# A nanobody against a Chitinophagaceae outer membrane barrel

The binder, a nanobody, covers a cluster of loops and adjoining strands on an outer membrane protein beta-barrel domain-containing protein from Chitinophagaceae. This surface combines aromatic rings, a few charges and exposed backbone.

Target sequence: MRSRLLIFFLIPLFSLTAAAQQDTRMYRNAVGGRIEFGFGSWVGVSWKHLYTRHHATEVAVLFGNLTRVYDLAYHFNGNFPHSPNLQWVLGVGAAYATYKYFDTPEDFFLRPIIGIDARLKGTAINMGFDWRPLLHVSGEAASTRTRFSVPIRLAF

Starting nanobody: QVQLQESGGGLVQAGGSLRLSCAASGSTSGIVAMDWDRQAPGKQRELVATITSRGRTKYADSVKGRFTISRDNAKNTVYLQMNSLKPEDTAVYYCNAVRRTPGYNFDQYWGQGTQVTVSS

Backbone model:
Amino acid sequence: MRSRLLIFFLIPLFSLTAAAQQDTRMYRNAVGGRIEFGFGSWVGVSWKHLYTRHHATEVAVLFGNLTRVYDLAYHFNGNFPHSPNLQWVLGVGAAYATYKYFDTPEDFFLRPIIGIDARLKGTAINMGFDWRPLLHVSGEAASTRTRFSVPIRLAF
Amino acid sequence: QVQLQESGGGLVQAGGSLRLSCAASGSTSGIVAMDWDRQAPGKQRELVATITSRGRTKYADSVKGRFTISRDNAKNTVYLQMNSLKPEDTAVYYCNAVRRTPGYNFDQYWGQGTQVTVSS
Repeated sequence: MRSRLLIFFLIPLFSLTAAAQQDTRMYRNAVGGRIEFGFGSWVGVSWKHLYTRHHATEVAVLFGNLTRVYDLAYHFNGNFPHSPNLQWVLGVGAAYATYKYFDTPEDFFLRPIIGIDARLKGTAINMGFDWRPLLHVSGEAASTRTRFSVPIRLAF
Repeated sequence: QVQLQESGGGLVQAGGSLRLSCAASGSTSGIVAMDWDRQAPGKQRELVATITSRGRTKYADSVKGRFTISRDNAKNTVYLQMNSLKPEDTAVYYCNAVRRTPGYNFDQYWGQGTQVTVSS
């Protein structure tokens, strides 16, 4: 009974301190353009949503010549000391590449993600840079390690 | 860079036949398909026929059974055999080559076009 009572006291105290915590996210949502470059290039639109300061989902639609890509990723946004508007990113995603040419099978990739994410101080501008290789899972396209991404988005 | 040379166009009476040729030169490795498109005056360009490097073909409904696309791999040349020609087949016919690039994209290359005129 005494140990269970201490647990009951600690749970409400922890809950109260958690409820008093302010929103520390750099943004709730960021929507804008994203360029990929390296071995080839894709350009399109991206939406990144931060559920917390640290946990995010990104969705994107990207375009190449005769190529459309649907991209989904999870990001972990970590902190730098004394830098509330700059975070490092570790993530994992998947890309589904479709082609307008009829005799070309779709390609599916997994994507590890390492990079940075920033909100320019005093603005609604979100920018970043990441290394985001394409690891072949199915289809005919090869893997590549030489692939980088730059988003430029409006944060809100 | 791929360069395409079309030939074989001209004037023909309705019900007649023509054979178009398209020779590819330059950096032809990685071509995955070659197409014939056409554009009649005042109309949008449309796909007529395509042949892939795997030998698969596709035709517009308006030309099925009348047109045949074929390929000579030794000459990097694609042919369009047009039989039972109709006045509505009158158009500029364009050759197109589709080449896969190492960047998960495609490049397209176009010829200058060859005129086909079908008189009634």

Numbering is sequential along each chain and follows no antibody scheme. All structures and changes in binding are computed, not measured.

At the start, CDR1 and CDR2 surround target loop residues Y101, F102 and D103. CDR3 hydrogen-bonds to target N65 and reaches toward target W42 and F109. Each variant is made from, and compared with, the best design so far, called the parent.

## 1. T50V/R100H

T50V/R100H is predicted to bind worse than the parent. Valine lacks the hydroxyl that bonds binder T50 to target Y101, while binder R100 only grazes the target. The variant has no reliable bound model, so the missing bond is just a possible cause.

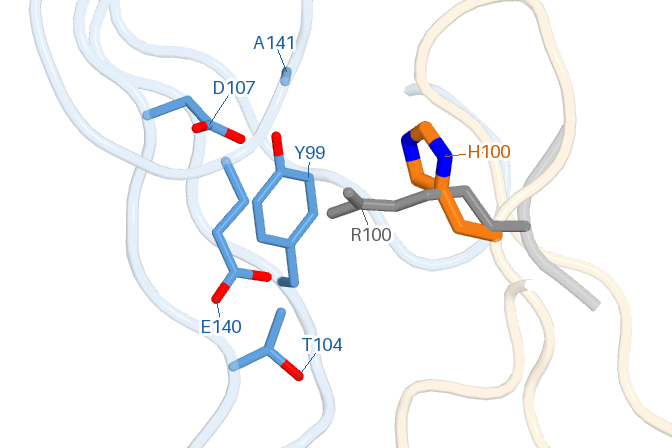
R100H, old side chain in gray and new in orange, with target Y99, D107 and E140 in blue. Only one of the repeated predictions is pictured each time, with dashes for its possible hydrogen bonds; some don't hold up in repeat predictions, and the text doesn't count them.

## 2. G103P/F106A

G103P/F106A is expected to reduce affinity. Alanine removes the ring that rests on target L66, Y99 and T104, and proline restricts a flexible CDR3 position. Either could matter, but the new contacts are uncertain.

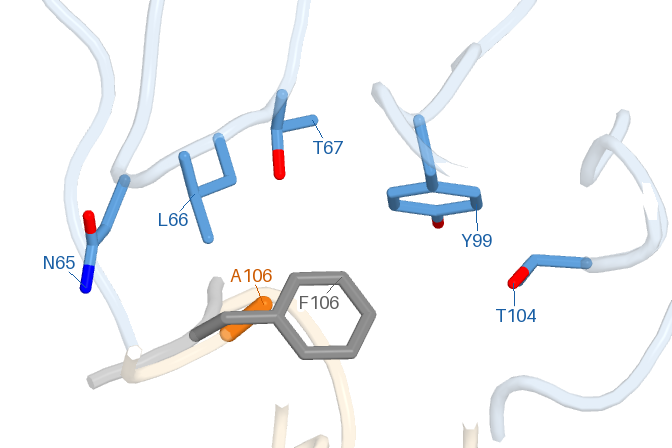
F106A with target L66, Y99 and T104.

## 3. D35E/R54W

D35E/R54W scores below the parent. Glutamate lengthens the side chain that bonds to target Y101, and tryptophan cannot reproduce arginine's salt bridges to target D103 and E140. No dependable structure shows which matters.

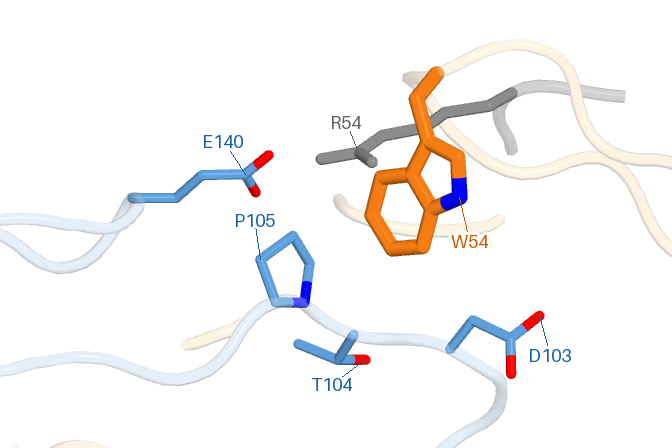
R54W with target D103 and E140.

## 4. R100Y/Q108M

R100Y/Q108M is expected to hurt. In the parent, binder R100 has only glancing contacts and Q108 lies against target L66. These contacts do not explain the loss, and the variant's placement is unresolved.

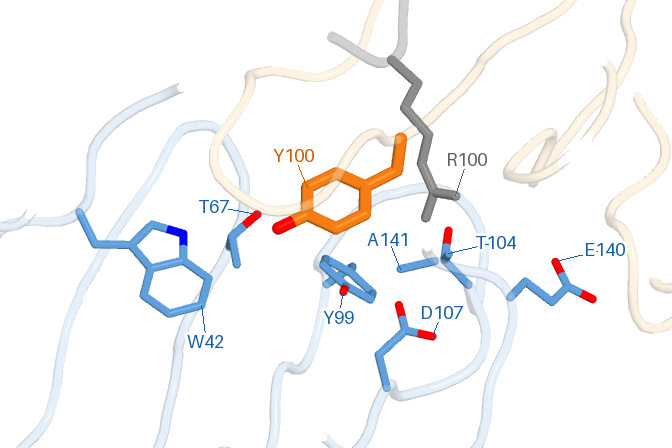
R100Y with target Y99, D107 and E140.

## 5. R54Y/G103K/Q108Y

With R54Y/G103K/Q108Y, the nanobody is predicted to bind worse. It gives up the charge facing target D103 and E140, and adds bulk near target F39 and L66. Crowding is plausible, though no trustworthy complex confirms it.

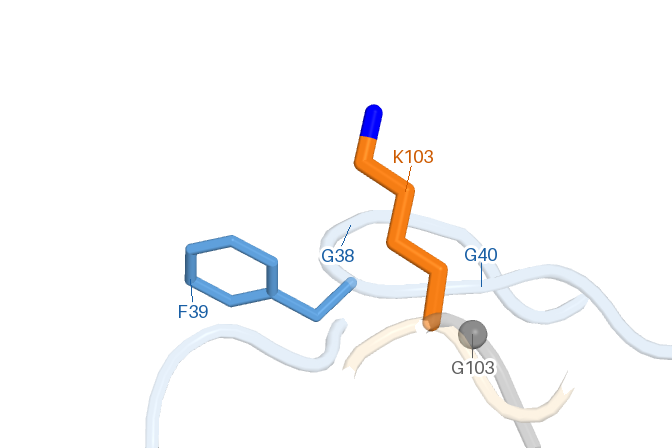
G103K with target G38, F39 and G40.

## 6. R56L/P102I/Y104L

R56L/P102I/Y104L scores about level with the parent and is not kept. Binder L56 still touches target F102 and D103 but loses the salt bridge. Binder L104 retains contact with target W42, F109 and L134, while losing hydrogen bonds to the backbone of target A142 and T144. Closer packing of binder I102 against target F39 may offset these losses.

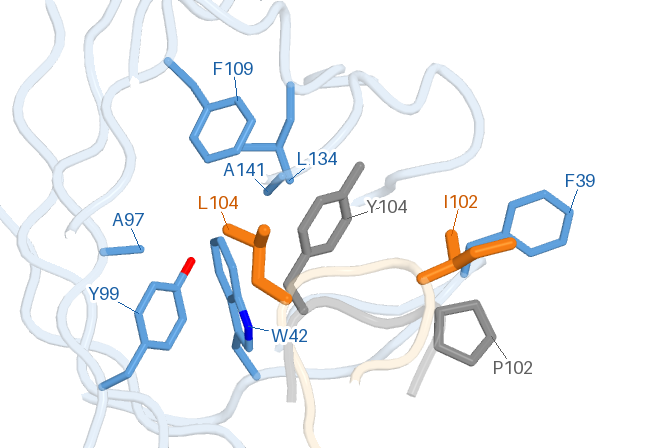
Y104L and P102I with target F39, W42, F109 and L134.

## 7. D35S/N105Y

D35S/N105Y is expected to reduce affinity. Binder D35 bonds to target Y101, and binder N105 to the backbone of target S41 and N65. Serine may fall short and tyrosine may be too bulky, but the model gives no clear arrangement.

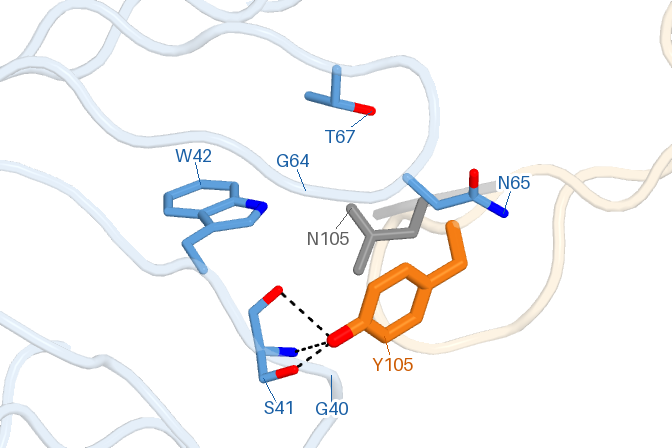
N105Y with target S41, G64 and N65.

## 8. A33P/Y104W/N105D

A33P/Y104W/N105D scores below the parent. It puts proline beside target Y101, enlarges the ring facing target W42 and F109, and removes the hydrogen-bond donor from the side chain of binder N105. Without a credible bound structure, the cause stays open.

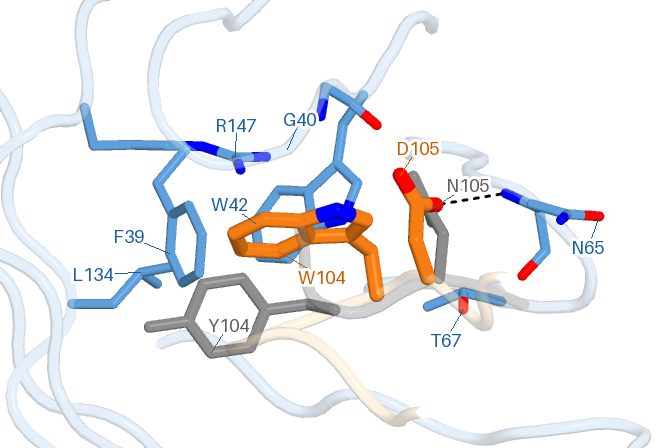
Y104W and N105D with target S41, W42, N65 and L134.

## 9. D35G/T52N

D35G/T52N is predicted to bind about as well as the parent, which stays in place. Glycine loses the bond to target Y101, and binder N52 bonds to the backbone of target D103 without threonine's packing. Binder A33 and V98 switch from target Y101 to F102, suggesting a local rearrangement that absorbs the edits.

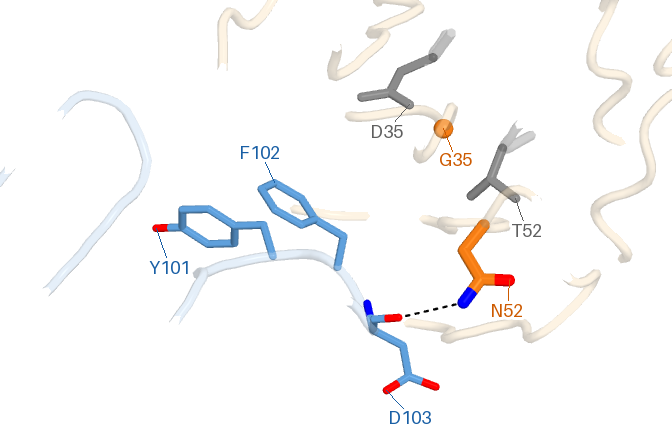
T52N and D35G with target Y101, F102 and D103.

## 10. P102Q/Y104F

P102Q/Y104F is expected to hurt. Glutamine loosens the backbone near target F39, and phenylalanine lacks the hydroxyl that bonds to target A142 and T144. The new geometry is uncertain, but variant 6 tolerates losing those bonds, so they may not be the whole explanation.

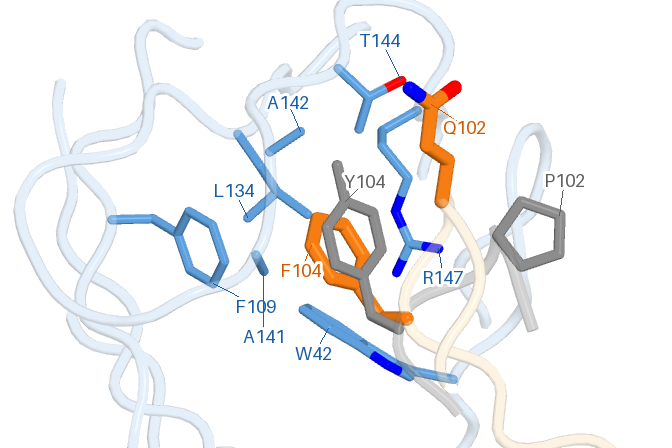
Y104F and P102Q with target W42, F109, A142 and T144.

## 11. R56K/N105F

R56K/N105F is predicted to bind worse. Lysine preserves the charge facing target D103, whereas phenylalanine cannot make asparagine's bonds to target S41 and N65. N105F is thus the likelier cause, although the variant cannot be placed reliably.

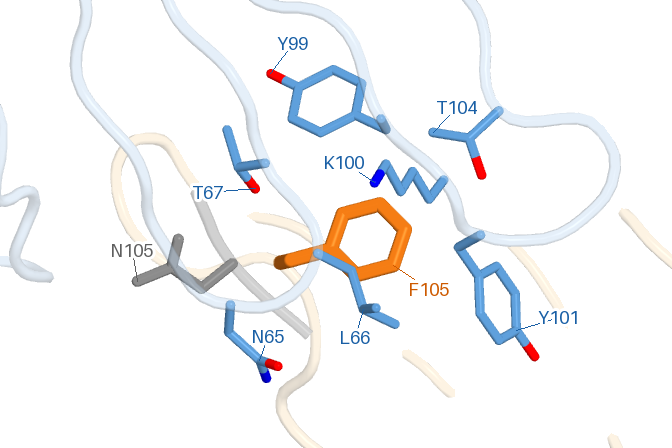
N105F with target N65, L66 and Y99.

## 12. T50A/G103T

T50A/G103T scores below the parent, still the starting design. Alanine removes the hydroxyl bonded to target Y101, and threonine adds a branched side chain near target F39 and G40. No convincing complex emerges to separate their effects.

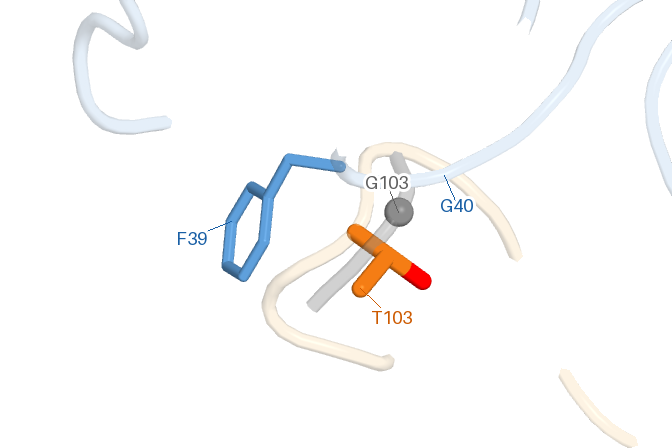
G103T with target F39 and G40.

## 13. R54H/F106L

R54H/F106L is expected to enhance affinity greatly and becomes the parent. Binder H54 gives up the salt bridges to target D103 and E140, so these appear dispensable. Binder L106 keeps the backbone bonds to target N65 and the packing against L66 and Y99.

Nearby, the backbone of binder G103 gains a bond to target R147, and binder Y104 shifts its packing from target W42, L134 and A142 to D107 and H136. The smaller leucine may let CDR3 settle differently, but neither edit is tested alone.

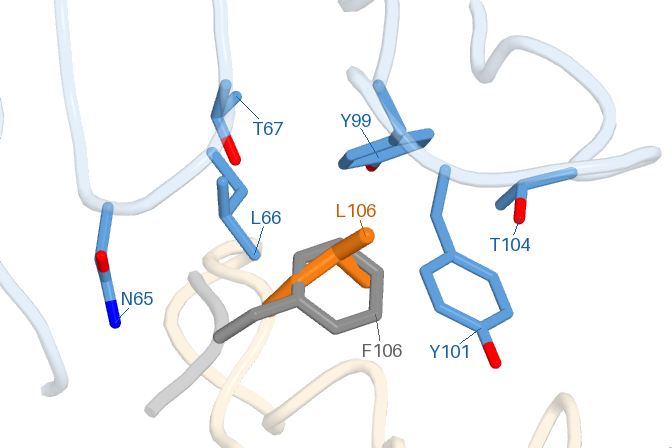
F106L with target N65, L66 and Y99.

## 14. R56F/G103D/L106F

R56F/G103D/L106F is predicted to bind far worse. Binder F56 trades the salt bridge with target D103 for contact with target F102. The new aspartate meets target F39 and G40, but the backbone bond to target R147 disappears. Binder F106 makes the same contacts as leucine, so the lost polar interactions may matter more than the reversion.

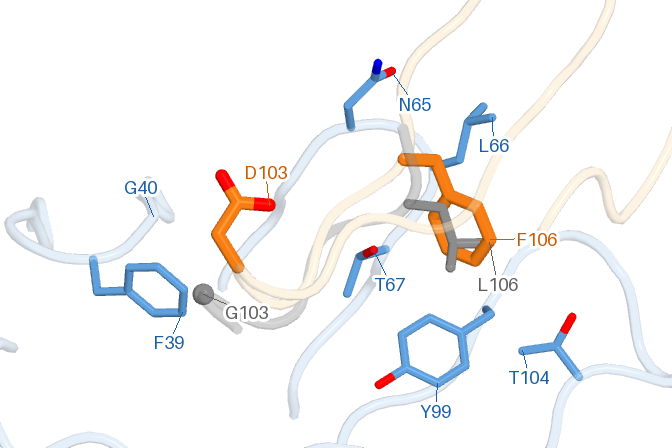
L106F and G103D with target F39, G40, L66 and Y99.

## 15. A33G/T52I/R56K

A33G/T52I/R56K is expected to help, and all three edits are carried forward. Binder G33 largely releases target Y101, but binder V32 and D35 now pack against that ring and the M34 backbone bonds to it. Removing a methyl group may let the tyrosine sit closer. Binder I52 keeps contact with target F102 and D103, while binder K56 preserves the salt bridge and adds packing against target F102. The gain belongs to the edits as a group.

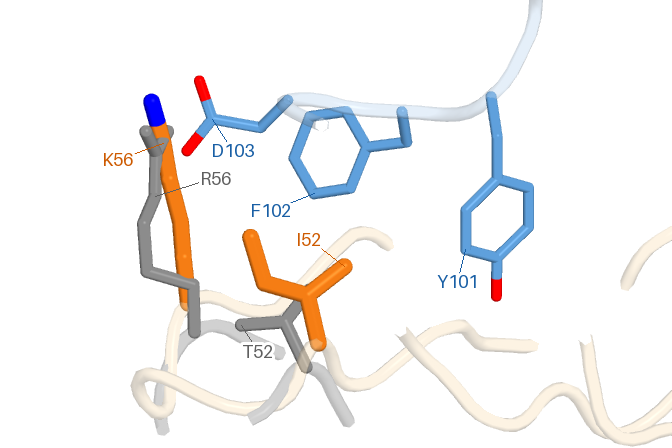
T52I and R56K with target Y101, F102 and D103.

## 16. G103D/Y104L

G103D/Y104L scores below the new parent. The aspartate gains a salt bridge to target R147, but leucine loses tyrosine's contacts with target D107, H136 and A142. Binder R100 also leaves target D107 and P105 for E140, and binder P102 loses its bond to target T144. This wider CDR3 rearrangement seems to outweigh the new charge pairs.

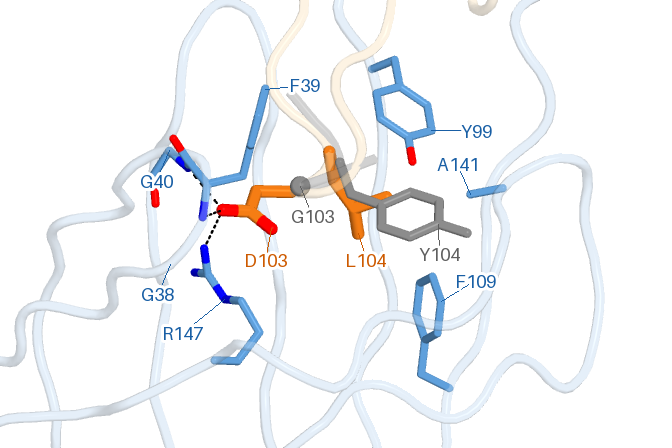
Y104L and G103D with target F39, F109 and R147.

## 17. K58E/P102K

K58E/P102K is expected to reduce affinity sharply. Binder E58 still touches target F102, but its negative charge may be unwelcome near target D103. Binder K102 contacts target F39 and loses the backbone bond to T144, while binder G103 loses its bond to target R147. Either charge reversal or a reshaped CDR3 could be responsible.

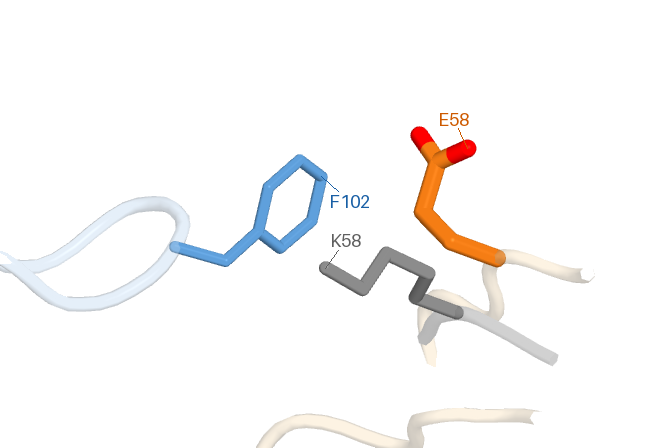
K58E with target F102.

## The final design and what the target favors

The best design is variant 15, carrying A33G/T52I/R54H/R56K/F106L. It is predicted to bind far better than the start, with moderate confidence in the modelled interface.

Final sequence: QVQLQESGGGLVQAGGSLRLSCAASGSTSGIVGMDWDRQAPGKQRELVATIISHGKTKYADSVKGRFTISRDNAKNTVYLQMNSLKPEDTAVYYCNAVRRTPGYNLDQYWGQGTQVTVSS

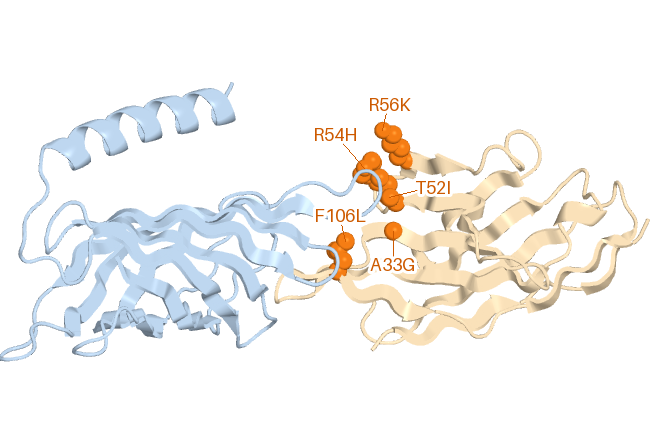
The final complex, with the target pale blue, the binder pale orange and side chains that differ from the start as orange spheres.

Around target Y101, F102 and D103, the predictions favor close packing backed by positive charge. Binder V32, M34, D35 and V98 hold the tyrosine, with a small residue at 33. Binder T50, I52, K56 and K58 surround the phenylalanine, and K56 pairs with the aspartate. Binder position 54 needs no salt bridge.

In CDR3, they favor R100 facing target D107, P102 and G103 offering backbone bonds, tyrosine at 104 for both packing and hydrogen bonding, a compact amide at 105, and leucine at 106 against target L66 and Y99.

Every variant replacing binder G103 or N105 scores below its parent, though always alongside other edits. The predictions therefore favor leaving both alone, and avoiding the combinations that remove positive charge at 56 or 58 while disturbing CDR3's backbone bonds.